# Designing an antibody Fv against an IBR domain-containing protein

This site asks a binder to cover exposed aromatic and aliphatic side chains while satisfying the charges around them: a basic helix on one side, and acidic residues and open loop backbone elsewhere. The target is an IBR domain-containing protein from Dikarya, possibly a single domain of it. Nothing here is measured; structures and binding effects alike are computational predictions.

Target sequence: MSAASVEVNDGVFCAEHLREVCDDCNADFREENDSFYGFDTAERDPIICPPTSLNGDGAYECKKHHNWTCIQCFSWKKQIVKARRAAKETGT

Starting Fv: VH: QVQLQQSGAEVKKPGESLKISCEASGYDFDDYQIGWVRQMPGKGLEWMGIIDAYADYIRYSPPFQGQVTITADRSITTAYLEWSSLKASDTAMYYCARLFHYRGNFVFDPWGQGTLVTVSS VL: DIQMTQSPDSLAVSLGERATINCESSQTLFSELRQANLLAWYQQKPGQPPKLLISWASTRASGVPDRFSGSGSGTSFTLTISSLQAEDVAVYYCQQTLKISFTFGQGTRLEIK

The predicted pose of the binder on its target:
Amino acid sequence: MSAASVEVNDGVFCAEHLREVCDDCNADFREENDSFYGFDTAERDPIICPPTSLNGDGAYECKKHHNWTCIQCFSWKKQIVKARRAAKETGT
Amino acid sequence: QVQLQQSGAEVKKPGESLKISCEASGYDFDDYQIGWVRQMPGKGLEWMGIIDAYADYIRYSPPFQGQVTITADRSITTAYLEWSSLKASDTAMYYCARLFHYRGNFVFDPWGQGTLVTVSS
Amino acid sequence: DIQMTQSPDSLAVSLGERATINCESSQTLFSELRQANLLAWYQQKPGQPPKLLISWASTRASGVPDRFSGSGSGTSFTLTISSLQAEDVAVYYCQQTLKISFTFGQGTRLEIK
């Protein structure tokens, strides 16, 4: 049985804690998030979901801008690429 | 509005080098990958590889690894496919296509018009 | 890699009649996370580049006539043209989009009978 997940502007996180990798939920969504942008799986650090709130339509909004499609708060590809580059540099 | 414009047809001899181009317009080039697809005369579509120019990420289909080089130039929103030494068996139509992804769905859309490469002595 | 096999390799159908093209994958294309089958169909008319027809097994792309429909799930998928038109003469390709290898089927040539 896989851990419950939610989407925050196409990023996938555990439903309870909004973490891409969550020890409490025994969940790891890095493969899903990498593959969304056409990348193969990498042993990278997790991306960080910023503070959000659930709106009346069931979408997660960033708390800073109250925007469920916020390109500033939900820049998953930029975080993923940064984390992938960092993983390469450590030689894993 | 979203367009991929490929360089023109090429007639080459075995052993010559070649670099063909695919210029993207109408979207943010950094947001999507460009793929290359070969179609040999009378044959089907073969995925050759993809490039994400923003991420400096290139993935080749195994039969094409080491056979071609895929590159890109973000400043002119252009992807390239390059051979260092053409063979007669490289005679084919070559397409570029944008790898469009939305809500976990991947499709090639749009496609370039194709570049016919003919390699004969 | 996920292997994609189309059938038949070619078919001829009379104008106004139904054409049916099948695609089988070597493993399921259903994504539990996306709640969708990750399969696309493309049309390639003579002398033209391929064009996207259908994504997610059954969602028509913009501008595609409603006579084109996709169905199926798991490992077995069907493209149906409900009333064949002359402009539908083409080779049709399925493609799996679940894995990054993006494997195409070998193609199905559709002609007017």

Binder residues are labelled heavy or light, and numbering runs sequentially along each chain rather than following an antibody scheme. Each variant is made from, and compared with, the best design so far.

## 1. Heavy p.Asp30Glu

Heavy p.Asp30Glu is evaluated for its effect on binding, and the predicted call is unfavorable. In CDR-H1, heavy Asp30 hydrogen-bonds through its backbone to target Lys77. Glutamate keeps the charge and adds a methylene, but the variant cannot be placed reliably, so contacts do not explain the loss. Aspartate stays.

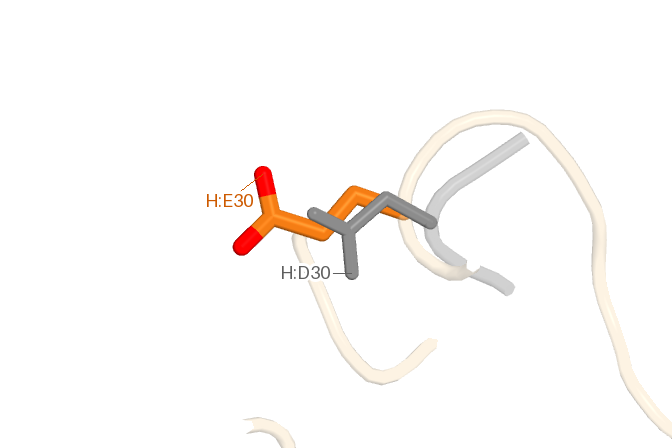
Heavy p.Asp30Glu, with the old side chain gray and the new one orange; target residues, blue in close-ups, are too distant to appear here. The close-ups each come from a single predicted structure, whose polar contacts are dashed; the description keeps to bonds found in a majority of the models.

## 2. Heavy p.His101Tyr and light p.Leu38Tyr

Heavy p.His101Tyr with light p.Leu38Tyr is predicted to favor binding, and both are carried forward. In CDR-H3, heavy Tyr101 still lies against target Phe36 and Tyr37, trading histidine's hydrogen bond to the target Phe36 backbone for one to target Lys77. In CDR-L1, light Tyr38 grazes target Glu32 and Phe36, where leucine has no lasting contact. This pairing isolates neither swap.

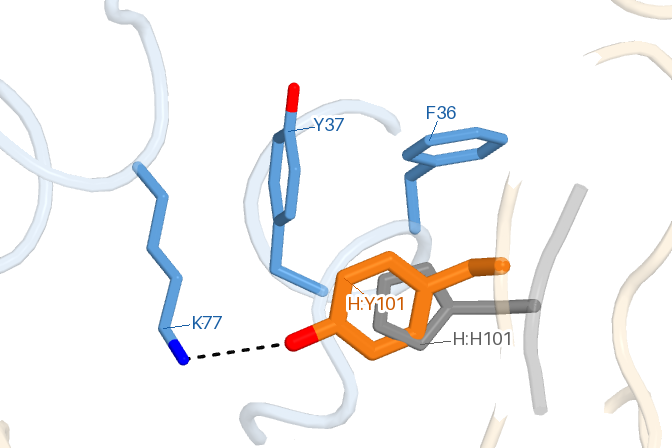
Heavy p.His101Tyr beside target Phe36, Tyr37 and Lys77.

## 3. Light p.Arg34Trp

The expected effect of light p.Arg34Trp on affinity is detrimental. This CDR-L1 arginine forms salt bridges with target Glu7 and Glu32 and hydrogen-bonds to the target Asp10 backbone. Tryptophan merely rests against target Glu7 and Val12. The acidic patch probably needs a positive partner, and arginine is kept.

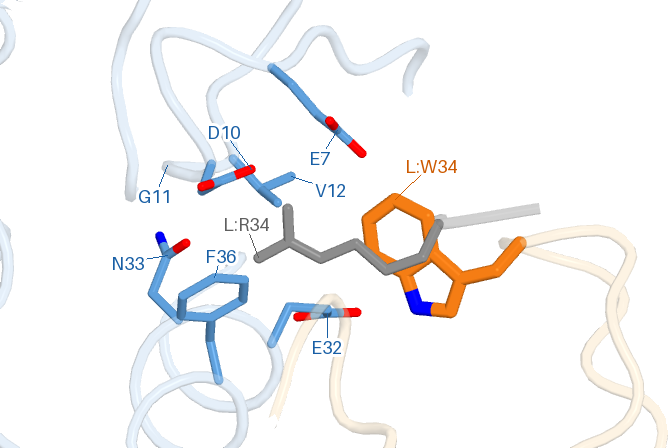
Light p.Arg34Trp among target Glu7, Asp10, Val12, Glu32 and Phe36.

## 4. Heavy p.Tyr57Trp and p.Tyr102Thr

Together, heavy p.Tyr57Trp and p.Tyr102Thr help predicted binding, and both are kept. In CDR-H2, heavy Tyr57 contacts target Phe39 and Asp40, bonding to the latter's backbone; the broader tryptophan instead covers target Gly38 and Phe39. In CDR-H3, heavy Thr102 replaces an unengaged tyrosine, hydrogen-bonding to target Asn9 and, through its own backbone, to target Asp10.

Elsewhere, heavy Asp28 and Asp31 gain salt bridges to target Lys78, while heavy Gln33 releases target Gly38. The gain belongs to the pair.

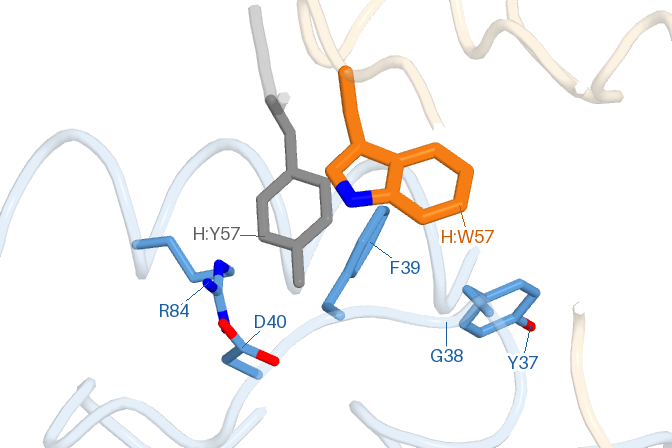
Heavy p.Tyr57Trp beside target Gly38, Phe39 and Asp40.

## 5. Heavy p.Thr102Tyr and light p.Tyr38Leu

For heavy p.Thr102Tyr with light p.Tyr38Leu, the computed call on binding is neutral. Heavy Tyr102 exchanges threonine's hydrogen bonds for contact with target Trp68, and light Leu38 gives up a faint touch on target Phe36. Both swaps restore starting residues, which suggests that heavy Tyr101 and Trp57 drive the earlier gains, although opposing effects could cancel here. The best design so far is unchanged.

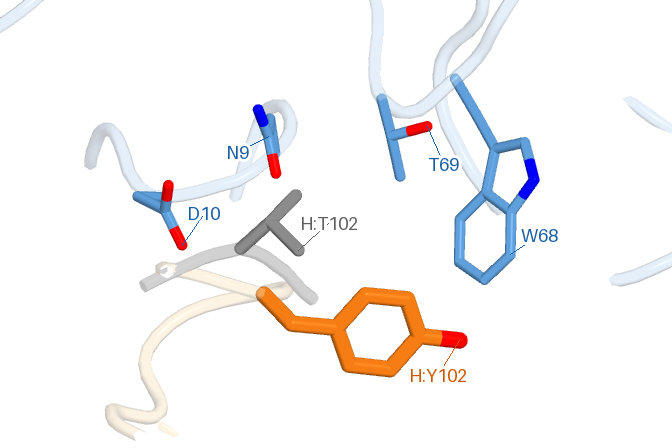
Heavy p.Thr102Tyr near target Asn9, Asp10, Trp68 and Thr69.

## 6. Heavy p.Asp56Asn and p.Arg59His

Heavy p.Asp56Asn and p.Arg59His, within CDR-H2, strongly disfavor modelled binding. Heavy Asp56 forms a salt bridge with target Arg85, and heavy Arg59 hydrogen-bonds to the target Gly38 backbone. The variant has no trustworthy placement. Lost charge or shorter reach could be responsible, and neither swap is kept.

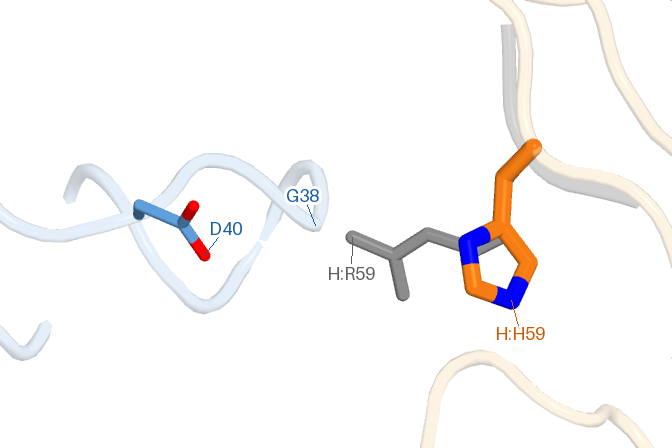
Heavy p.Arg59His, overlaid on the earlier design's pose, with target Gly38 and Asp40.

## 7. Heavy p.Thr102Leu

The predicted effect of heavy p.Thr102Leu on affinity is detrimental. Threonine's hydrogen bonds give way to glancing contact with target Asn9, Asp10 and Thr69. Since tyrosine appears tolerated without those bonds, the trouble may be a wholly nonpolar side chain beside a polar loop. Threonine stays.

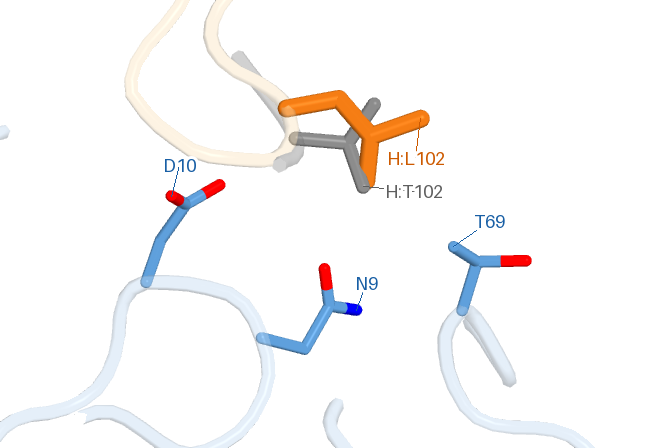
Heavy p.Thr102Leu near target Asn9, Asp10 and Thr69.

## 8. Heavy p.Asp52Tyr and p.Thr102His

Heavy p.Asp52Tyr with p.Thr102His badly hurts predicted binding. In CDR-H2, heavy Tyr52 touches target Phe39, Lys77 and Val81 but forfeits aspartate's salt bridge to that lysine. Heavy His102 loses threonine's hold on the target loop, and the bridge from heavy Asp28 to target Lys78 also disappears. Added surface probably cannot repay the lost polar pairing, though blame cannot be divided. Both swaps are dropped.

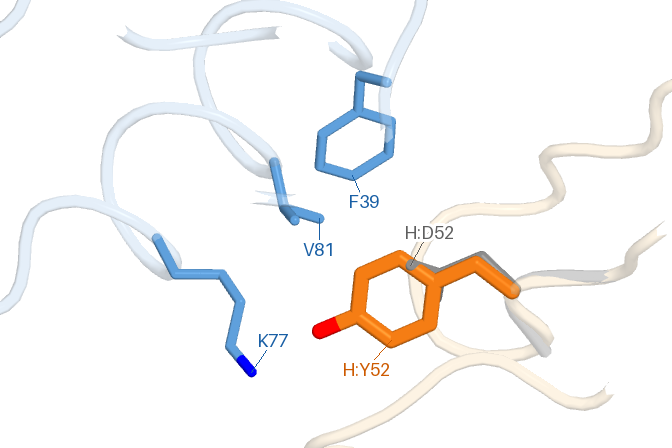
Heavy p.Asp52Tyr, with the old binder overlaid on the new pose, beside target Phe39, Lys77 and Val81.

## 9. Heavy p.Ala55Leu

For heavy p.Ala55Leu, the predicted call on binding is strongly unfavorable. This CDR-H2 alanine nestles its methyl group against target Phe39 and Val81. With leucine, the complex cannot be modelled with confidence, plausibly because the space is too tight. Alanine remains.

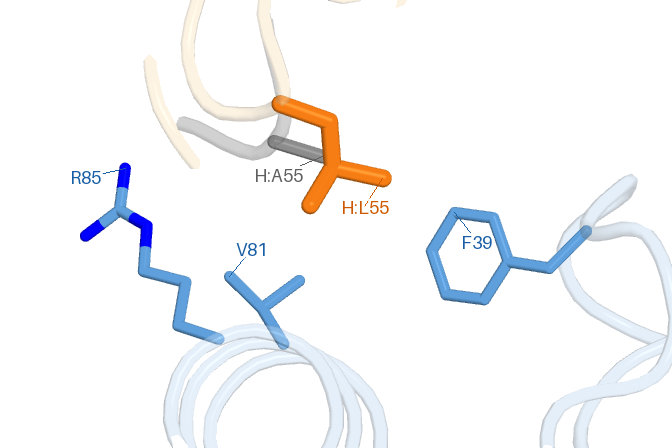
Heavy p.Ala55Leu beside target Phe39, Val81 and Arg85.

## 10. Heavy p.Tyr54Ala and light p.Tyr38Ser

Heavy p.Tyr54Ala with light p.Tyr38Ser is expected to disfavor binding sharply. Heavy Tyr54, in CDR-H2, lies along target Lys78 and Val81, its backbone bonding to target Arg85; light Tyr38 only skims target Phe36. No dependable arrangement emerges for the variant. Removing the ring from the helix is the likelier cause, but that swap is not isolated. Both tyrosines stay.

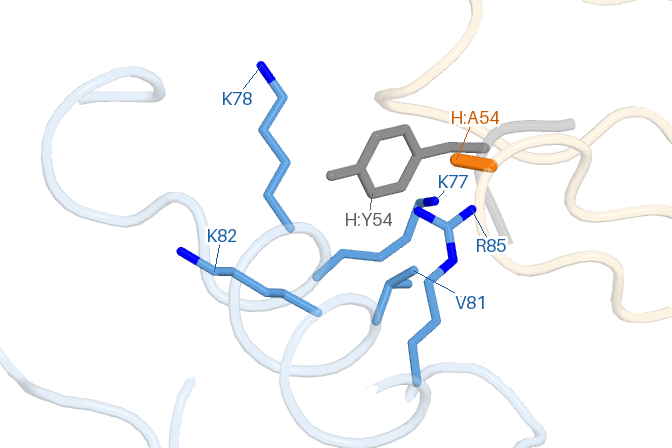
Heavy p.Tyr54Ala beside target Lys78, Val81 and Arg85.

## 11. Heavy p.Asp30Asn and p.Asp56Asn

The computed effect of heavy p.Asp30Asn with p.Asp56Asn on affinity is severely detrimental. Heavy Asp30 offers its backbone to target Lys77, and heavy Asp56 pairs with target Arg85; where the asparagines sit is uncertain. Amides preserve size while removing charge, so attraction to the basic helix probably matters. Heavy p.Asp56Asn also features in variant 6 but is never tested alone. Both aspartates are retained.

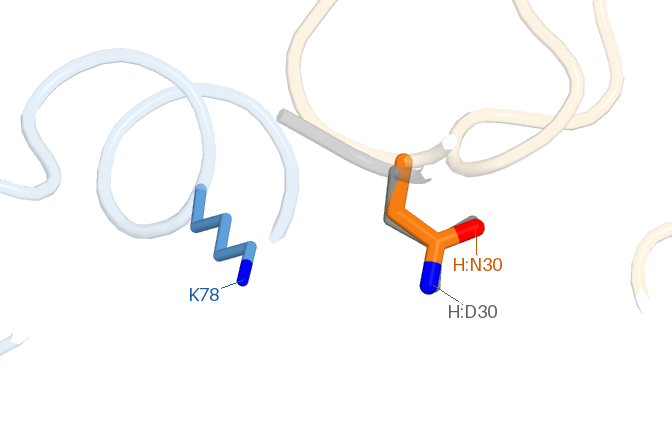
Heavy p.Asp30Asn near target Lys78.

## 12. Heavy p.Tyr101Leu

The heavy p.Tyr101Leu swap greatly hurts modelled binding. Leucine still meets target Phe36 and Tyr37, but heavy Thr102 and Arg103 lose their hydrogen bonds to target Asn9. A flat ring may both suit the aromatic patch and hold the rest of CDR-H3 in position. Tyrosine is kept.

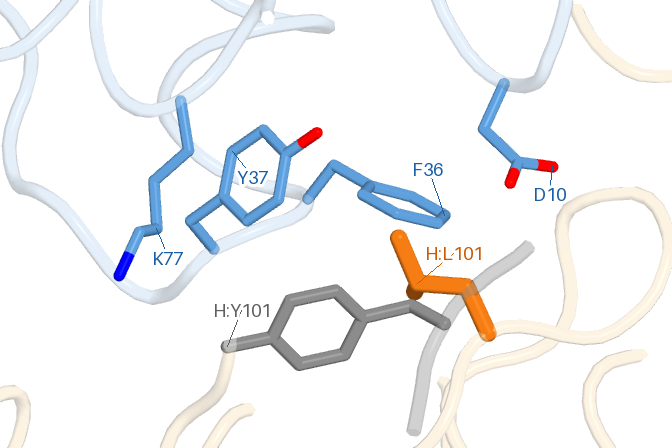
Heavy p.Tyr101Leu with target Asp10, Phe36, Tyr37 and Lys77.

## 13. Light p.Leu33Ile

Light p.Leu33Ile is evaluated for binding, and the predicted call is favorable. Both isomers contact target Val12 and Glu32 from CDR-L1, and neighboring light Arg34 now reaches that valine too. Branching nearer the backbone may improve the fit, though such similar contacts explain little. Isoleucine joins the best design so far.

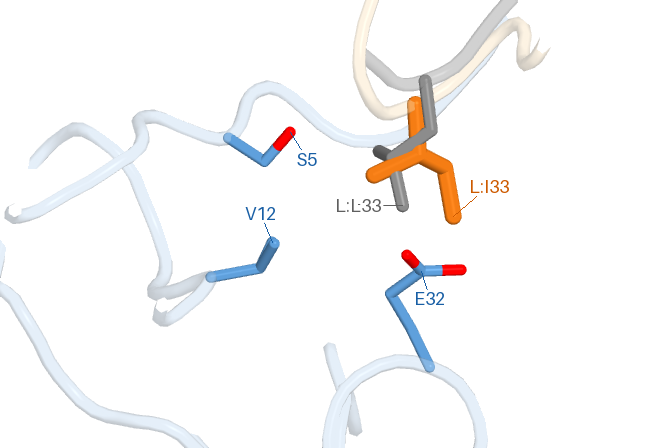
Light p.Leu33Ile beside target Ser5, Val12 and Glu32.

## 14. Heavy p.Tyr101Met

Heavy p.Tyr101Met, within CDR-H3, strongly disfavors predicted binding. Like leucine, methionine retains contact with target Phe36 and Tyr37 while the adjacent heavy residues lose their bonds to target Asn9. Flexible and branched replacements both fall short, suggesting that ring shape matters beyond hydrophobicity. Tyrosine again stays.

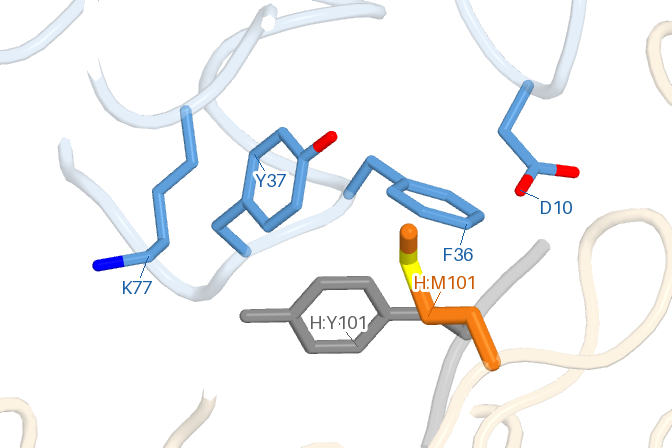
Heavy p.Tyr101Met with target Asp10, Phe36, Tyr37 and Lys77.

## 15. Heavy p.Phe106His

The expected effect of heavy p.Phe106His on affinity is beneficial. This CDR-H3 histidine preserves phenylalanine's contact with target Phe36 and adds a hydrogen bond to its backbone. Heavy Tyr101 also settles against target Lys77, although heavy Thr102 lets go of target Asn9. A ring that also satisfies a backbone polar group plausibly accounts for the gain, and the swap is carried forward.

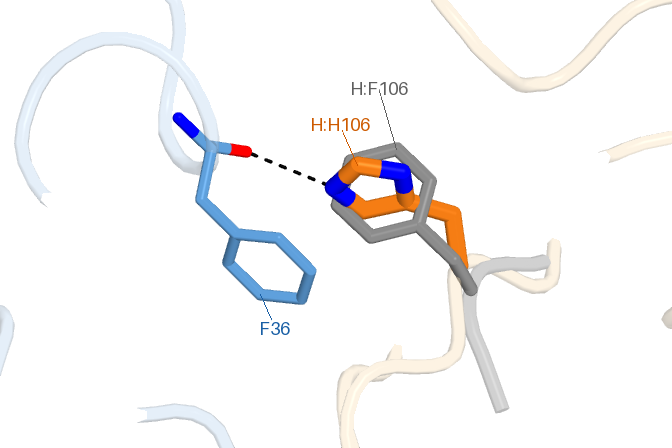
Heavy p.Phe106His beside target Phe36.

## 16. Light p.Ile33Lys

The light p.Ile33Lys swap hurts computed binding. Lysine still touches target Glu32, but forms no salt bridge and loses isoleucine's contact with target Val12. Nonpolar coverage seems more useful here than an extra charge, so isoleucine stays.

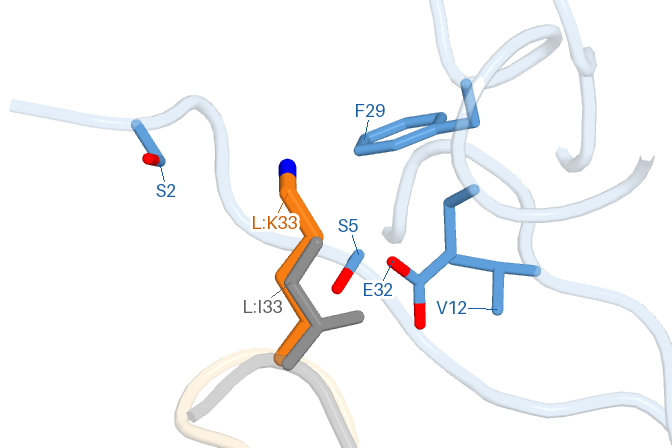
Light p.Ile33Lys near target Val12, Phe29 and Glu32.

## What this target wants from a binder

The overall best is variant 15, predicted to be far better than the start, with a confidently modelled interface. It carries heavy p.Tyr57Trp, p.His101Tyr, p.Tyr102Thr and p.Phe106His, plus light p.Leu33Ile and p.Leu38Tyr.

Final Fv: VH: QVQLQQSGAEVKKPGESLKISCEASGYDFDDYQIGWVRQMPGKGLEWMGIIDAYADWIRYSPPFQGQVTITADRSITTAYLEWSSLKASDTAMYYCARLFYTRGNHVFDPWGQGTLVTVSS VL: DIQMTQSPDSLAVSLGERATINCESSQTLFSEIRQANYLAWYQQKPGQPPKLLISWASTRASGVPDRFSGSGSGTSFTLTISSLQAEDVAVYYCQQTLKISFTFGQGTRLEIK

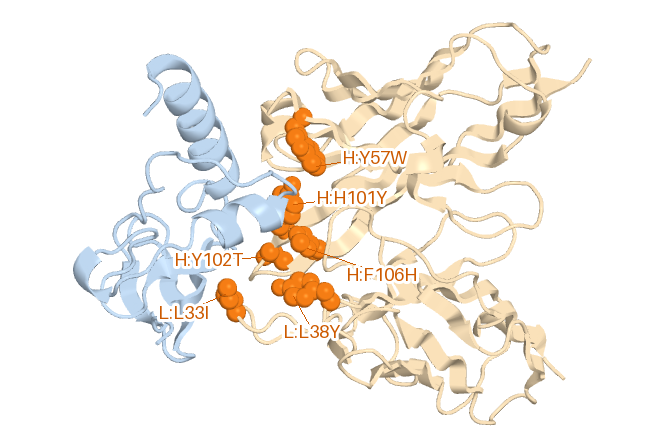
The whole final complex, with the target pale blue, the binder pale orange and side chains that differ from the start as orange spheres.

Against the basic helix, the predictions favor aspartates: heavy Asp28, Asp30, Asp31, Asp52 and Asp56 face target Lys77, Lys78 and Arg85. Nearby, they favor a small heavy Ala55 between aromatic heavy Tyr54 and Trp57, though much of this evidence comes from paired swaps.

Around target Phe36 and Tyr37, they favor rings able to hydrogen-bond, namely heavy Tyr101 and His106. Light Ile33 supplies nonpolar cover for target Val12, and light Arg34 supplies positive charge for target Glu7 and Glu32. Heavy position 102 appears to accept threonine or tyrosine.

The predictions argue against neutralizing the charged contacts, lengthening heavy Asp30, enlarging heavy Ala55, replacing heavy Tyr101 with an aliphatic chain, or placing leucine at heavy 102 or lysine at light 33.